Scientist: The target is a bacterial Tyr recombinase domain-containing protein: MAGKQAKVLTATQISTVLLHLGSTRHGVRDRVMFLLSAKAGLRAKEIACITWSMVLTATGEVGDMIHLEDKATKRASGRSIPMNRELRSALVELHARGIRSPDHPVIFSERGIGMTANTVVAWFSRLYDRLGFLGCSSHSGRRTFVTNAARKVGQAGGSLRDVQQLAGHRSLAMTARYIESDSDSQRRLVNLI

The starting minibinder is: MEEQIREALEIAEEELEEFEAALDGTEEEFNAAKEKLKSRLQYIFSLILAYKGNAEELFMRYEDINVGFDEVADEWDERQAQ

Colleague: All structures and binding outcomes here are computed, with no measurements behind them.

Scientist: The binder's Glu63 touches target Val146 and hydrogen-bonds to target His169. What's the predicted verdict on Glu63Tyr?

Colleague: Favorable: stronger modelled binding, so this mutant becomes the current lead. The ring lies against target Arg143, Val146 and His169. Broader packing probably outweighs the loss of that hydrogen bond and some polar contacts elsewhere.

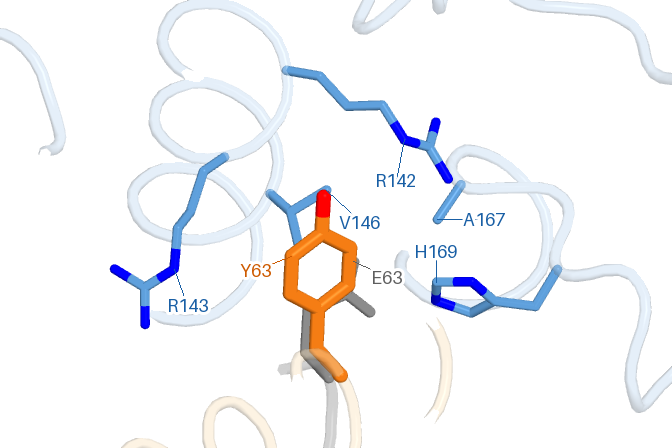
Glu63Tyr, with the old side chain gray, the new one orange, and target residues including Arg143, Val146 and His169 blue. In every panel, a dashed line is a polar contact in that particular model; the description keeps to bonds found in a majority of the models.

Scientist: On the target, Leu160, Ala150 and Val163 surround binder Phe59, Gln164 hydrogen-bonds to binder Tyr62, Arg43 pairs with binder Asp70, and Arg170 meets binder Ala73. Does combining Phe59Tyr, Tyr62Phe, Asp70Ser and Ala73Phe outperform the current lead?

Colleague: No, it is predicted to underperform badly, with no reliable bound arrangement. Removing polar contacts may contribute, but no single mutation can be blamed.

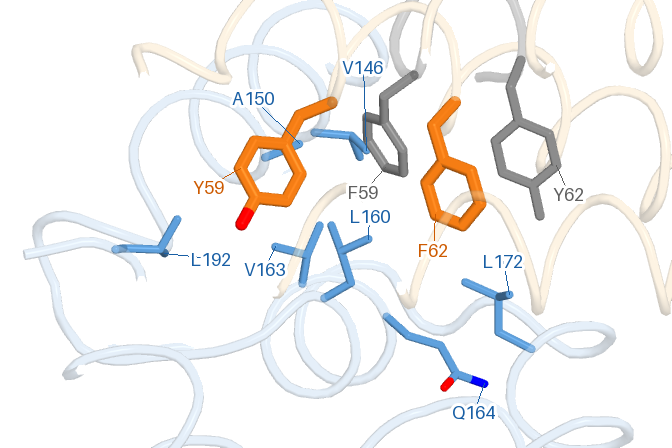
Phe59Tyr and Tyr62Phe near target Ala150, Leu160, Val163 and Gln164.

Scientist: Does Phe59Met alone, beside target Ala150, Leu160 and Val163, leave binding intact?

Colleague: No, predicted binding is severely impaired, and the binder's placement becomes uncertain. This nonpolar patch may need a rigid ring that flexible methionine cannot mimic.

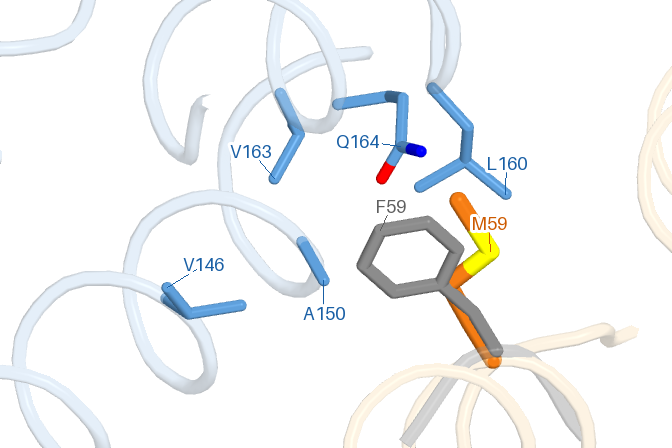
Phe59Met, overlaid on the earlier pose, near target Ala150, Leu160 and Val163.

Scientist: Binder Met60 rests against target Arg143, Val146 and Thr147. Is Met60Thr expected to enhance or reduce affinity?

Colleague: It is expected to reduce it sharply. No dependable complex emerges, but short, branched threonine probably reaches less far and suits the helix less well.

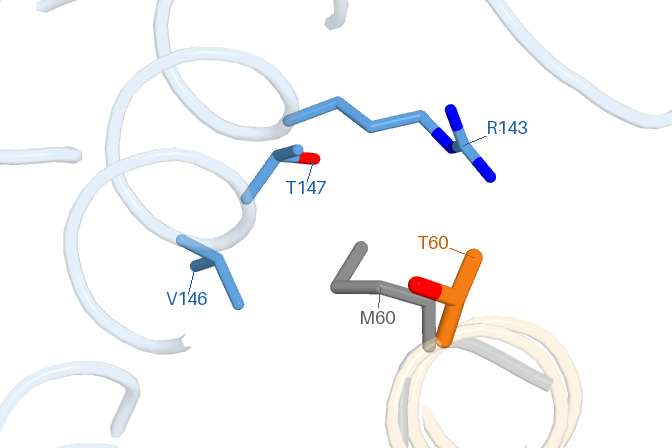
Met60Thr, overlaid on the earlier pose, near target Arg143, Val146 and Thr147.

Scientist: Would I regret ordering Phe59Tyr, Tyr63Leu, Asn66Glu and Ala73Met together? The existing residues meet the target around Leu160, Arg143, Ser171 and Arg170, respectively.

Colleague: Probably; predicted binding gets much worse. The binder shifts, its Tyr59 hydrogen-bonding to target His169 and its Met73 meeting target Arg75. Binder Glu66 keeps the old contacts, while Leu63 loses target Arg143 and His169. Disturbed aromatic packing is plausible, though the effects are inseparable.

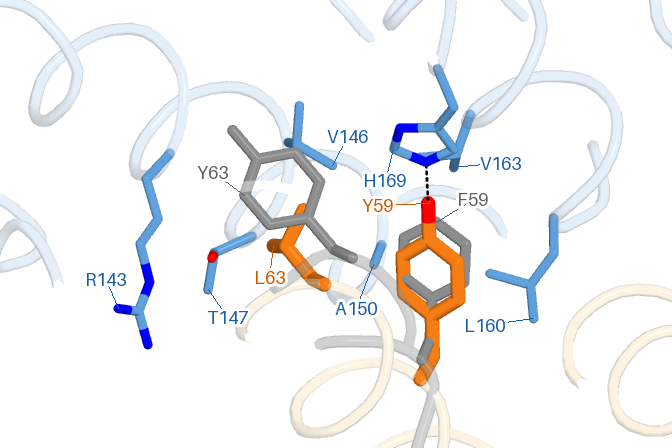
Phe59Tyr and Tyr63Leu near target Val146, Thr147, Leu160 and His169.

Scientist: Lys38, on the binder's second helix, touches target Ser171. What's the verdict on Lys38Arg?

Colleague: Favorable: stronger predicted binding, making this the current lead. Arginine adds a hydrogen bond to that serine's backbone, which may explain the gain, although binder Gln42 loses touch with target Leu172.

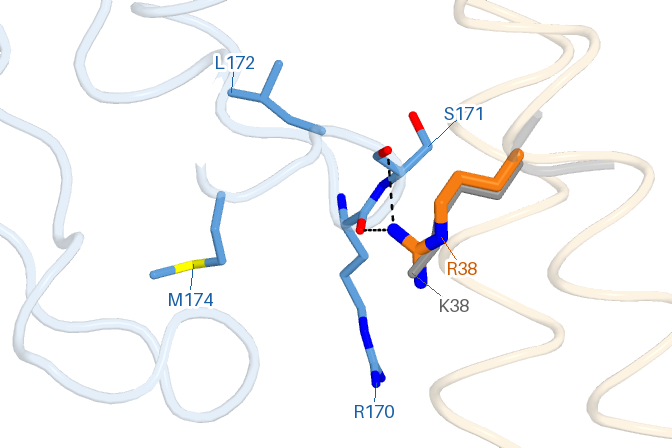
Lys38Arg near target Arg170, Ser171 and Leu172.

Scientist: Val67, on the binder's third helix, has no consistent target contact. Is it correct that Val67Glu outperforms the current lead?

Colleague: Correct, by prediction, and it is carried forward. Glutamate forms salt bridges with target Arg43 and Arg142 and a hydrogen bond with target His169. It apparently puts an idle position to work against a positive patch.

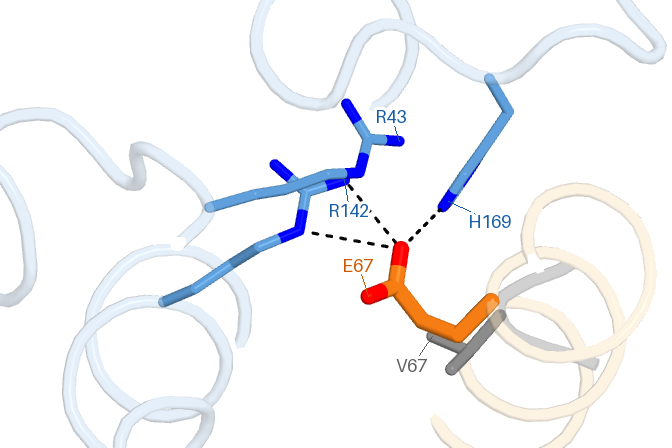
Val67Glu near target Arg43, Arg142 and His169.

Scientist: Binder Tyr63 now hydrogen-bonds to target Arg142 and lies against target Arg143, Val146 and His169. Does Tyr63Asp leave binding intact?

Colleague: No, it greatly impairs modelled binding. Aspartate hydrogen-bonds to target His169, but the ring's packing disappears. Even beside arginines, this position seems to need an aromatic surface more than a negative charge.

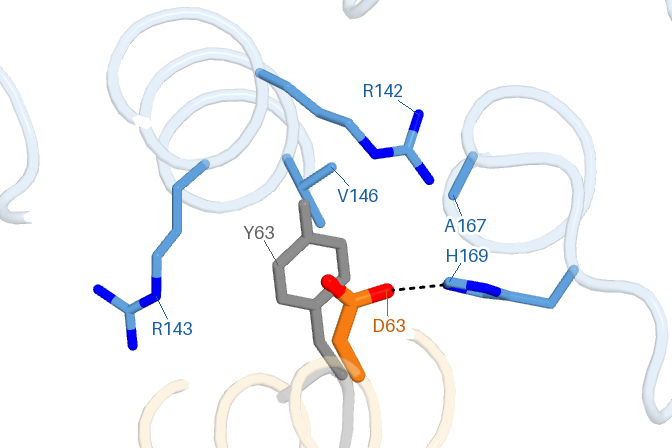
Tyr63Asp near target Arg142, Arg143, Val146 and His169.

Scientist: Binder Ala73 touches target Arg170. Should Ala73His raise or lower affinity?

Colleague: It is expected to do neither, so the current lead stays. Histidine adds a hydrogen bond to that arginine, while binder Asp64 loses one to target Gln5, perhaps an even trade.

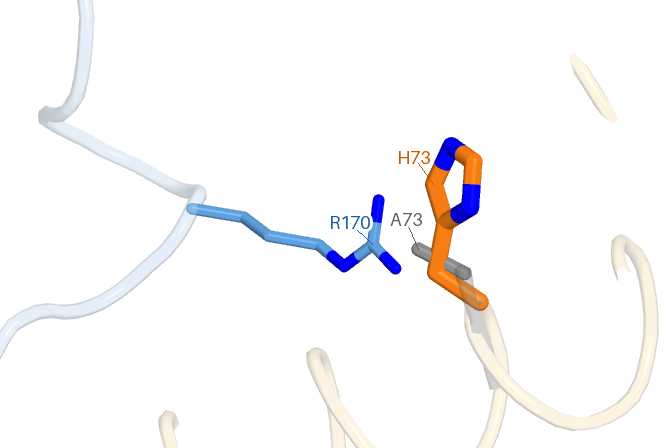
Ala73His beside target Arg170.

Scientist: Would I regret combining Ala73His with Ser39Glu, Gln42Glu and Tyr62Leu? Binder Ser39 has no regular partner, while binder Gln42 and Tyr62 hydrogen-bond to the target's Ser171 backbone and Gln164, respectively.

Colleague: No, predicted binding improves, and this mutant becomes the current lead. Binder Glu42 touches target Leu172 and hydrogen-bonds to target Thr175, and binder His73 bonds to target Arg170. The binder's Glu39 and Leu62 make no lasting contact. Since Ala73His alone is neutral, the other mutations probably contribute, but none is isolated.

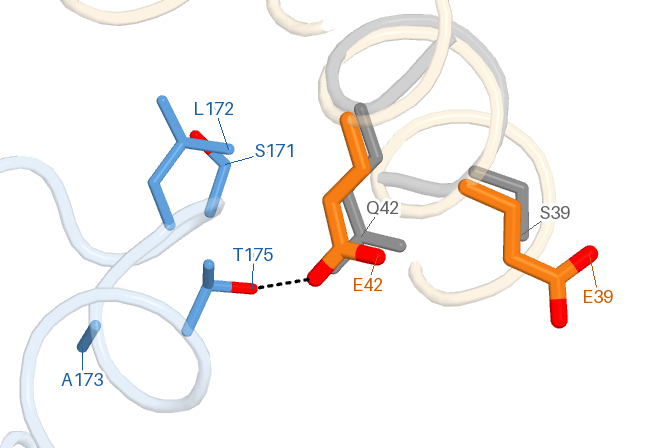
Gln42Glu and Ser39Glu with target Ser171, Leu172 and Thr175.

Scientist: Binder Phe45 covers target Leu160, Arg161, Gln164 and Leu172. What's the verdict on Phe45Met?

Colleague: Indifferent: no real change in predicted binding, so phenylalanine stays. Methionine keeps those contacts except Leu172, suggesting that a sizable nonpolar side chain suffices here.

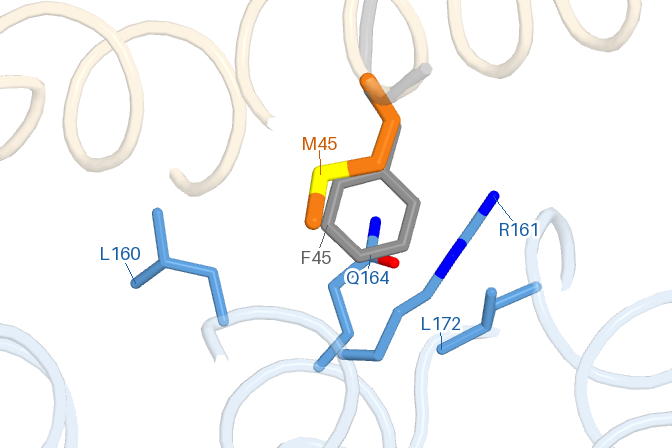
Phe45Met near target Leu160, Arg161, Gln164 and Leu172.

Scientist: Binder Phe69 leans on target Arg170 and Ser171. Is it fair to say Phe69Tyr beats the current lead?

Colleague: No, computed performance is on par, and it isn't adopted. The contacts are the same, so the hydroxyl seems to add nothing.

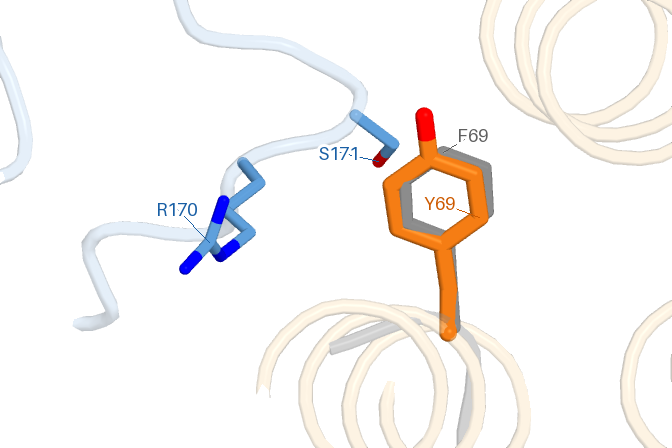
Phe69Tyr beside target Arg170 and Ser171.

Scientist: Binder Glu20 touches target Met1, and binder Glu71 grazes target Met1, Ala2 and His139. Salt bridges join binder Glu67 to target Arg43 and Arg142, and binder Asp74 to target Lys45 and Arg170. Do Glu20Tyr, Glu67Arg, Glu71Ala and Asp74Asn together leave binding intact?

Colleague: No, predicted binding falls steeply, leaving no trustworthy docking. Removing acids and pointing an arginine toward positive residues probably spoils the charge match, though each mutation's share is unknown.

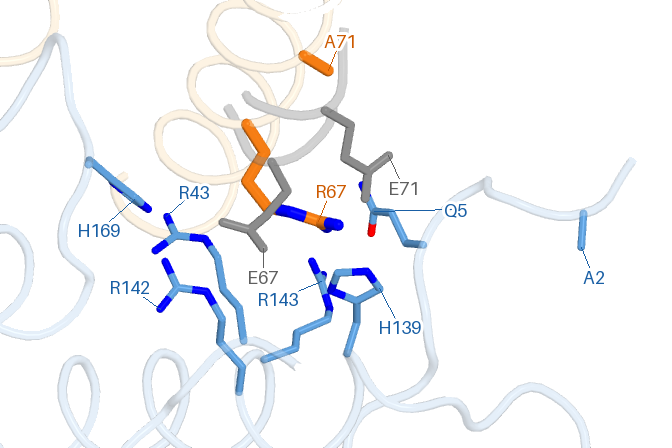
Glu67Arg and Glu71Ala near target Arg43, His139 and Arg142.

Scientist: Binder Tyr63 still hydrogen-bonds to target Arg142. Is Tyr63Phe expected to enhance or reduce affinity?

Colleague: Neither, in the prediction, so tyrosine remains. Phenylalanine loses that bond but still lies against target Arg142, Arg143, Val146 and His169, implying that the ring does the work.

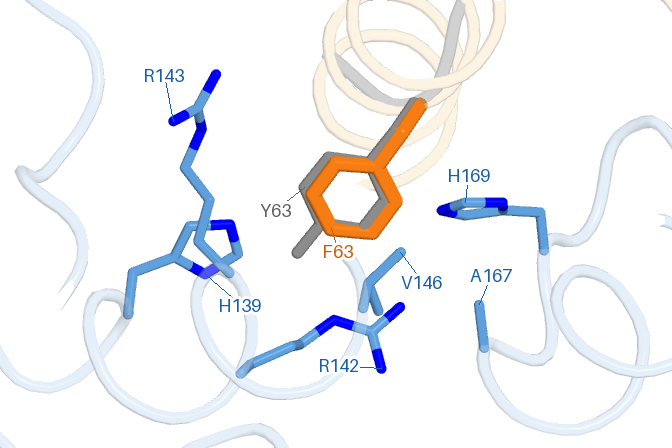
Tyr63Phe near target Arg142, Arg143, Val146 and His169.

Scientist: Binder Leu49 sits against target Leu160 and Arg161. Is Leu49Arg something I'd regret ordering?

Colleague: Probably; modelled binding gets worse. That packing is lost and a positive charge lands near target Arg161, where it likely causes repulsion.

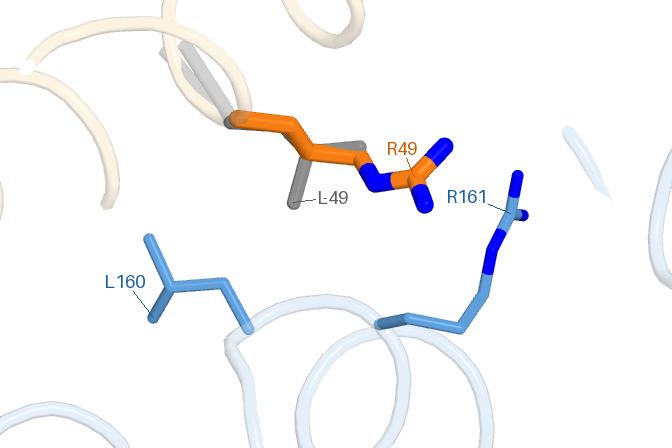
Leu49Arg beside target Leu160 and Arg161.

Scientist: Binder Val72 has no stable partner on the target. What's the verdict on Val72Ile?

Colleague: Indifferent: predicted binding is about the same, and valine stays. Isoleucine finds no partner either, which probably explains it.

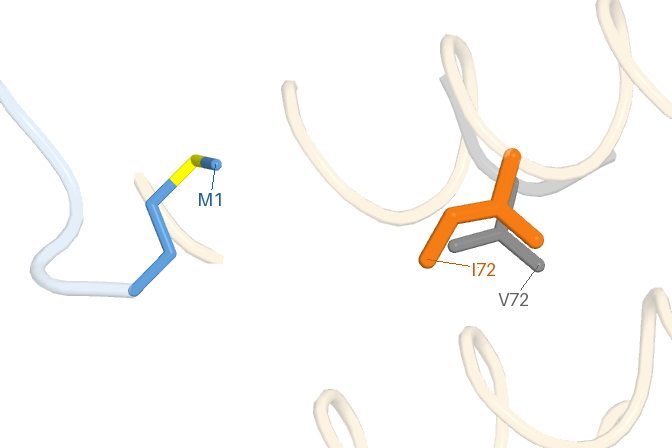
Val72Ile with target Met1.

Scientist: Binder His73 touches and hydrogen-bonds to target Arg170. Does His73Tyr outperform the current lead?

Colleague: No, they are predicted to be on par. Tyrosine keeps the contact without the hydrogen bond, suggesting that the bond matters little.

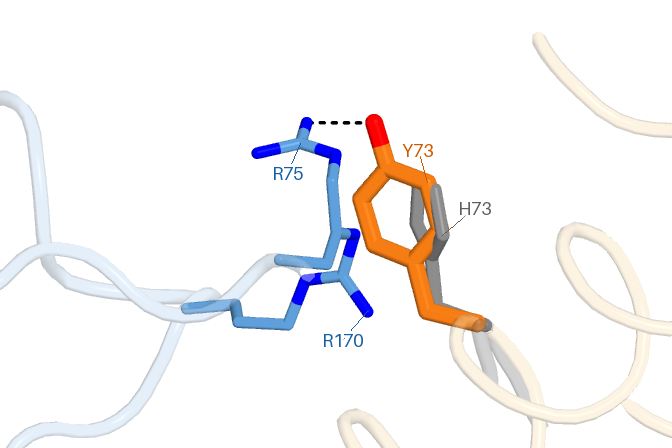
His73Tyr near target Arg75 and Arg170.

Scientist: Which design comes out best overall?

Colleague: The one carrying Lys38Arg, Ser39Glu, Gln42Glu, Tyr62Leu, Glu63Tyr, Val67Glu and Ala73His. Its interface is confidently modelled, and it is predicted to bind far better than the start: MEEQIREALEIAEEELEEFEAALDGTEEEFNAAKEKLRERLEYIFSLILAYKGNAEELFMRLYDINEGFDEVHDEWDERQAQ

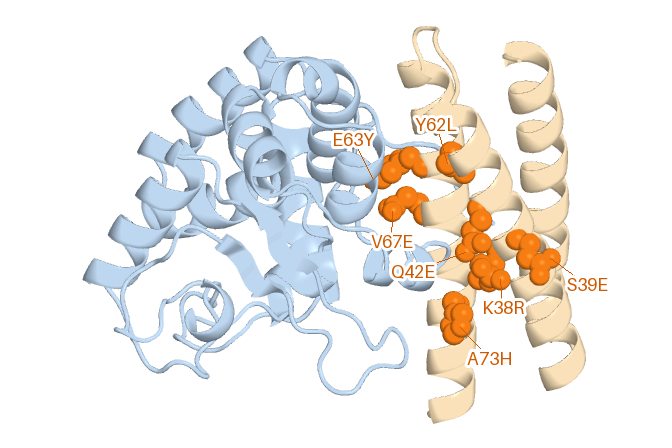
The final complex, with the target pale blue, the binder pale orange, and side chains that differ from the start as orange spheres.

Scientist: So what does this target want from a binder?

Colleague: The predictions favor nonpolar packing bordered by acids. On the binder's third helix, that means Phe59 against the target's Ala150, Leu160 and Val163, Met60 against target Val146 and Thr147, and tyrosine or phenylalanine at 63. Binder Glu67 faces target Arg43 and Arg142, while binder acids at 56, 64, 70, 74 and 77 also form salt bridges, though none of those is tested alone.

On the second helix, they favor arginine at 38, phenylalanine or methionine at 45, and leucine at 49. Binder positions 69, 72 and 73 tolerate the single mutations tried. The predictions argue against replacing Phe59, shortening Met60, removing the ring at 63, or aiming positive charges at the target's arginines.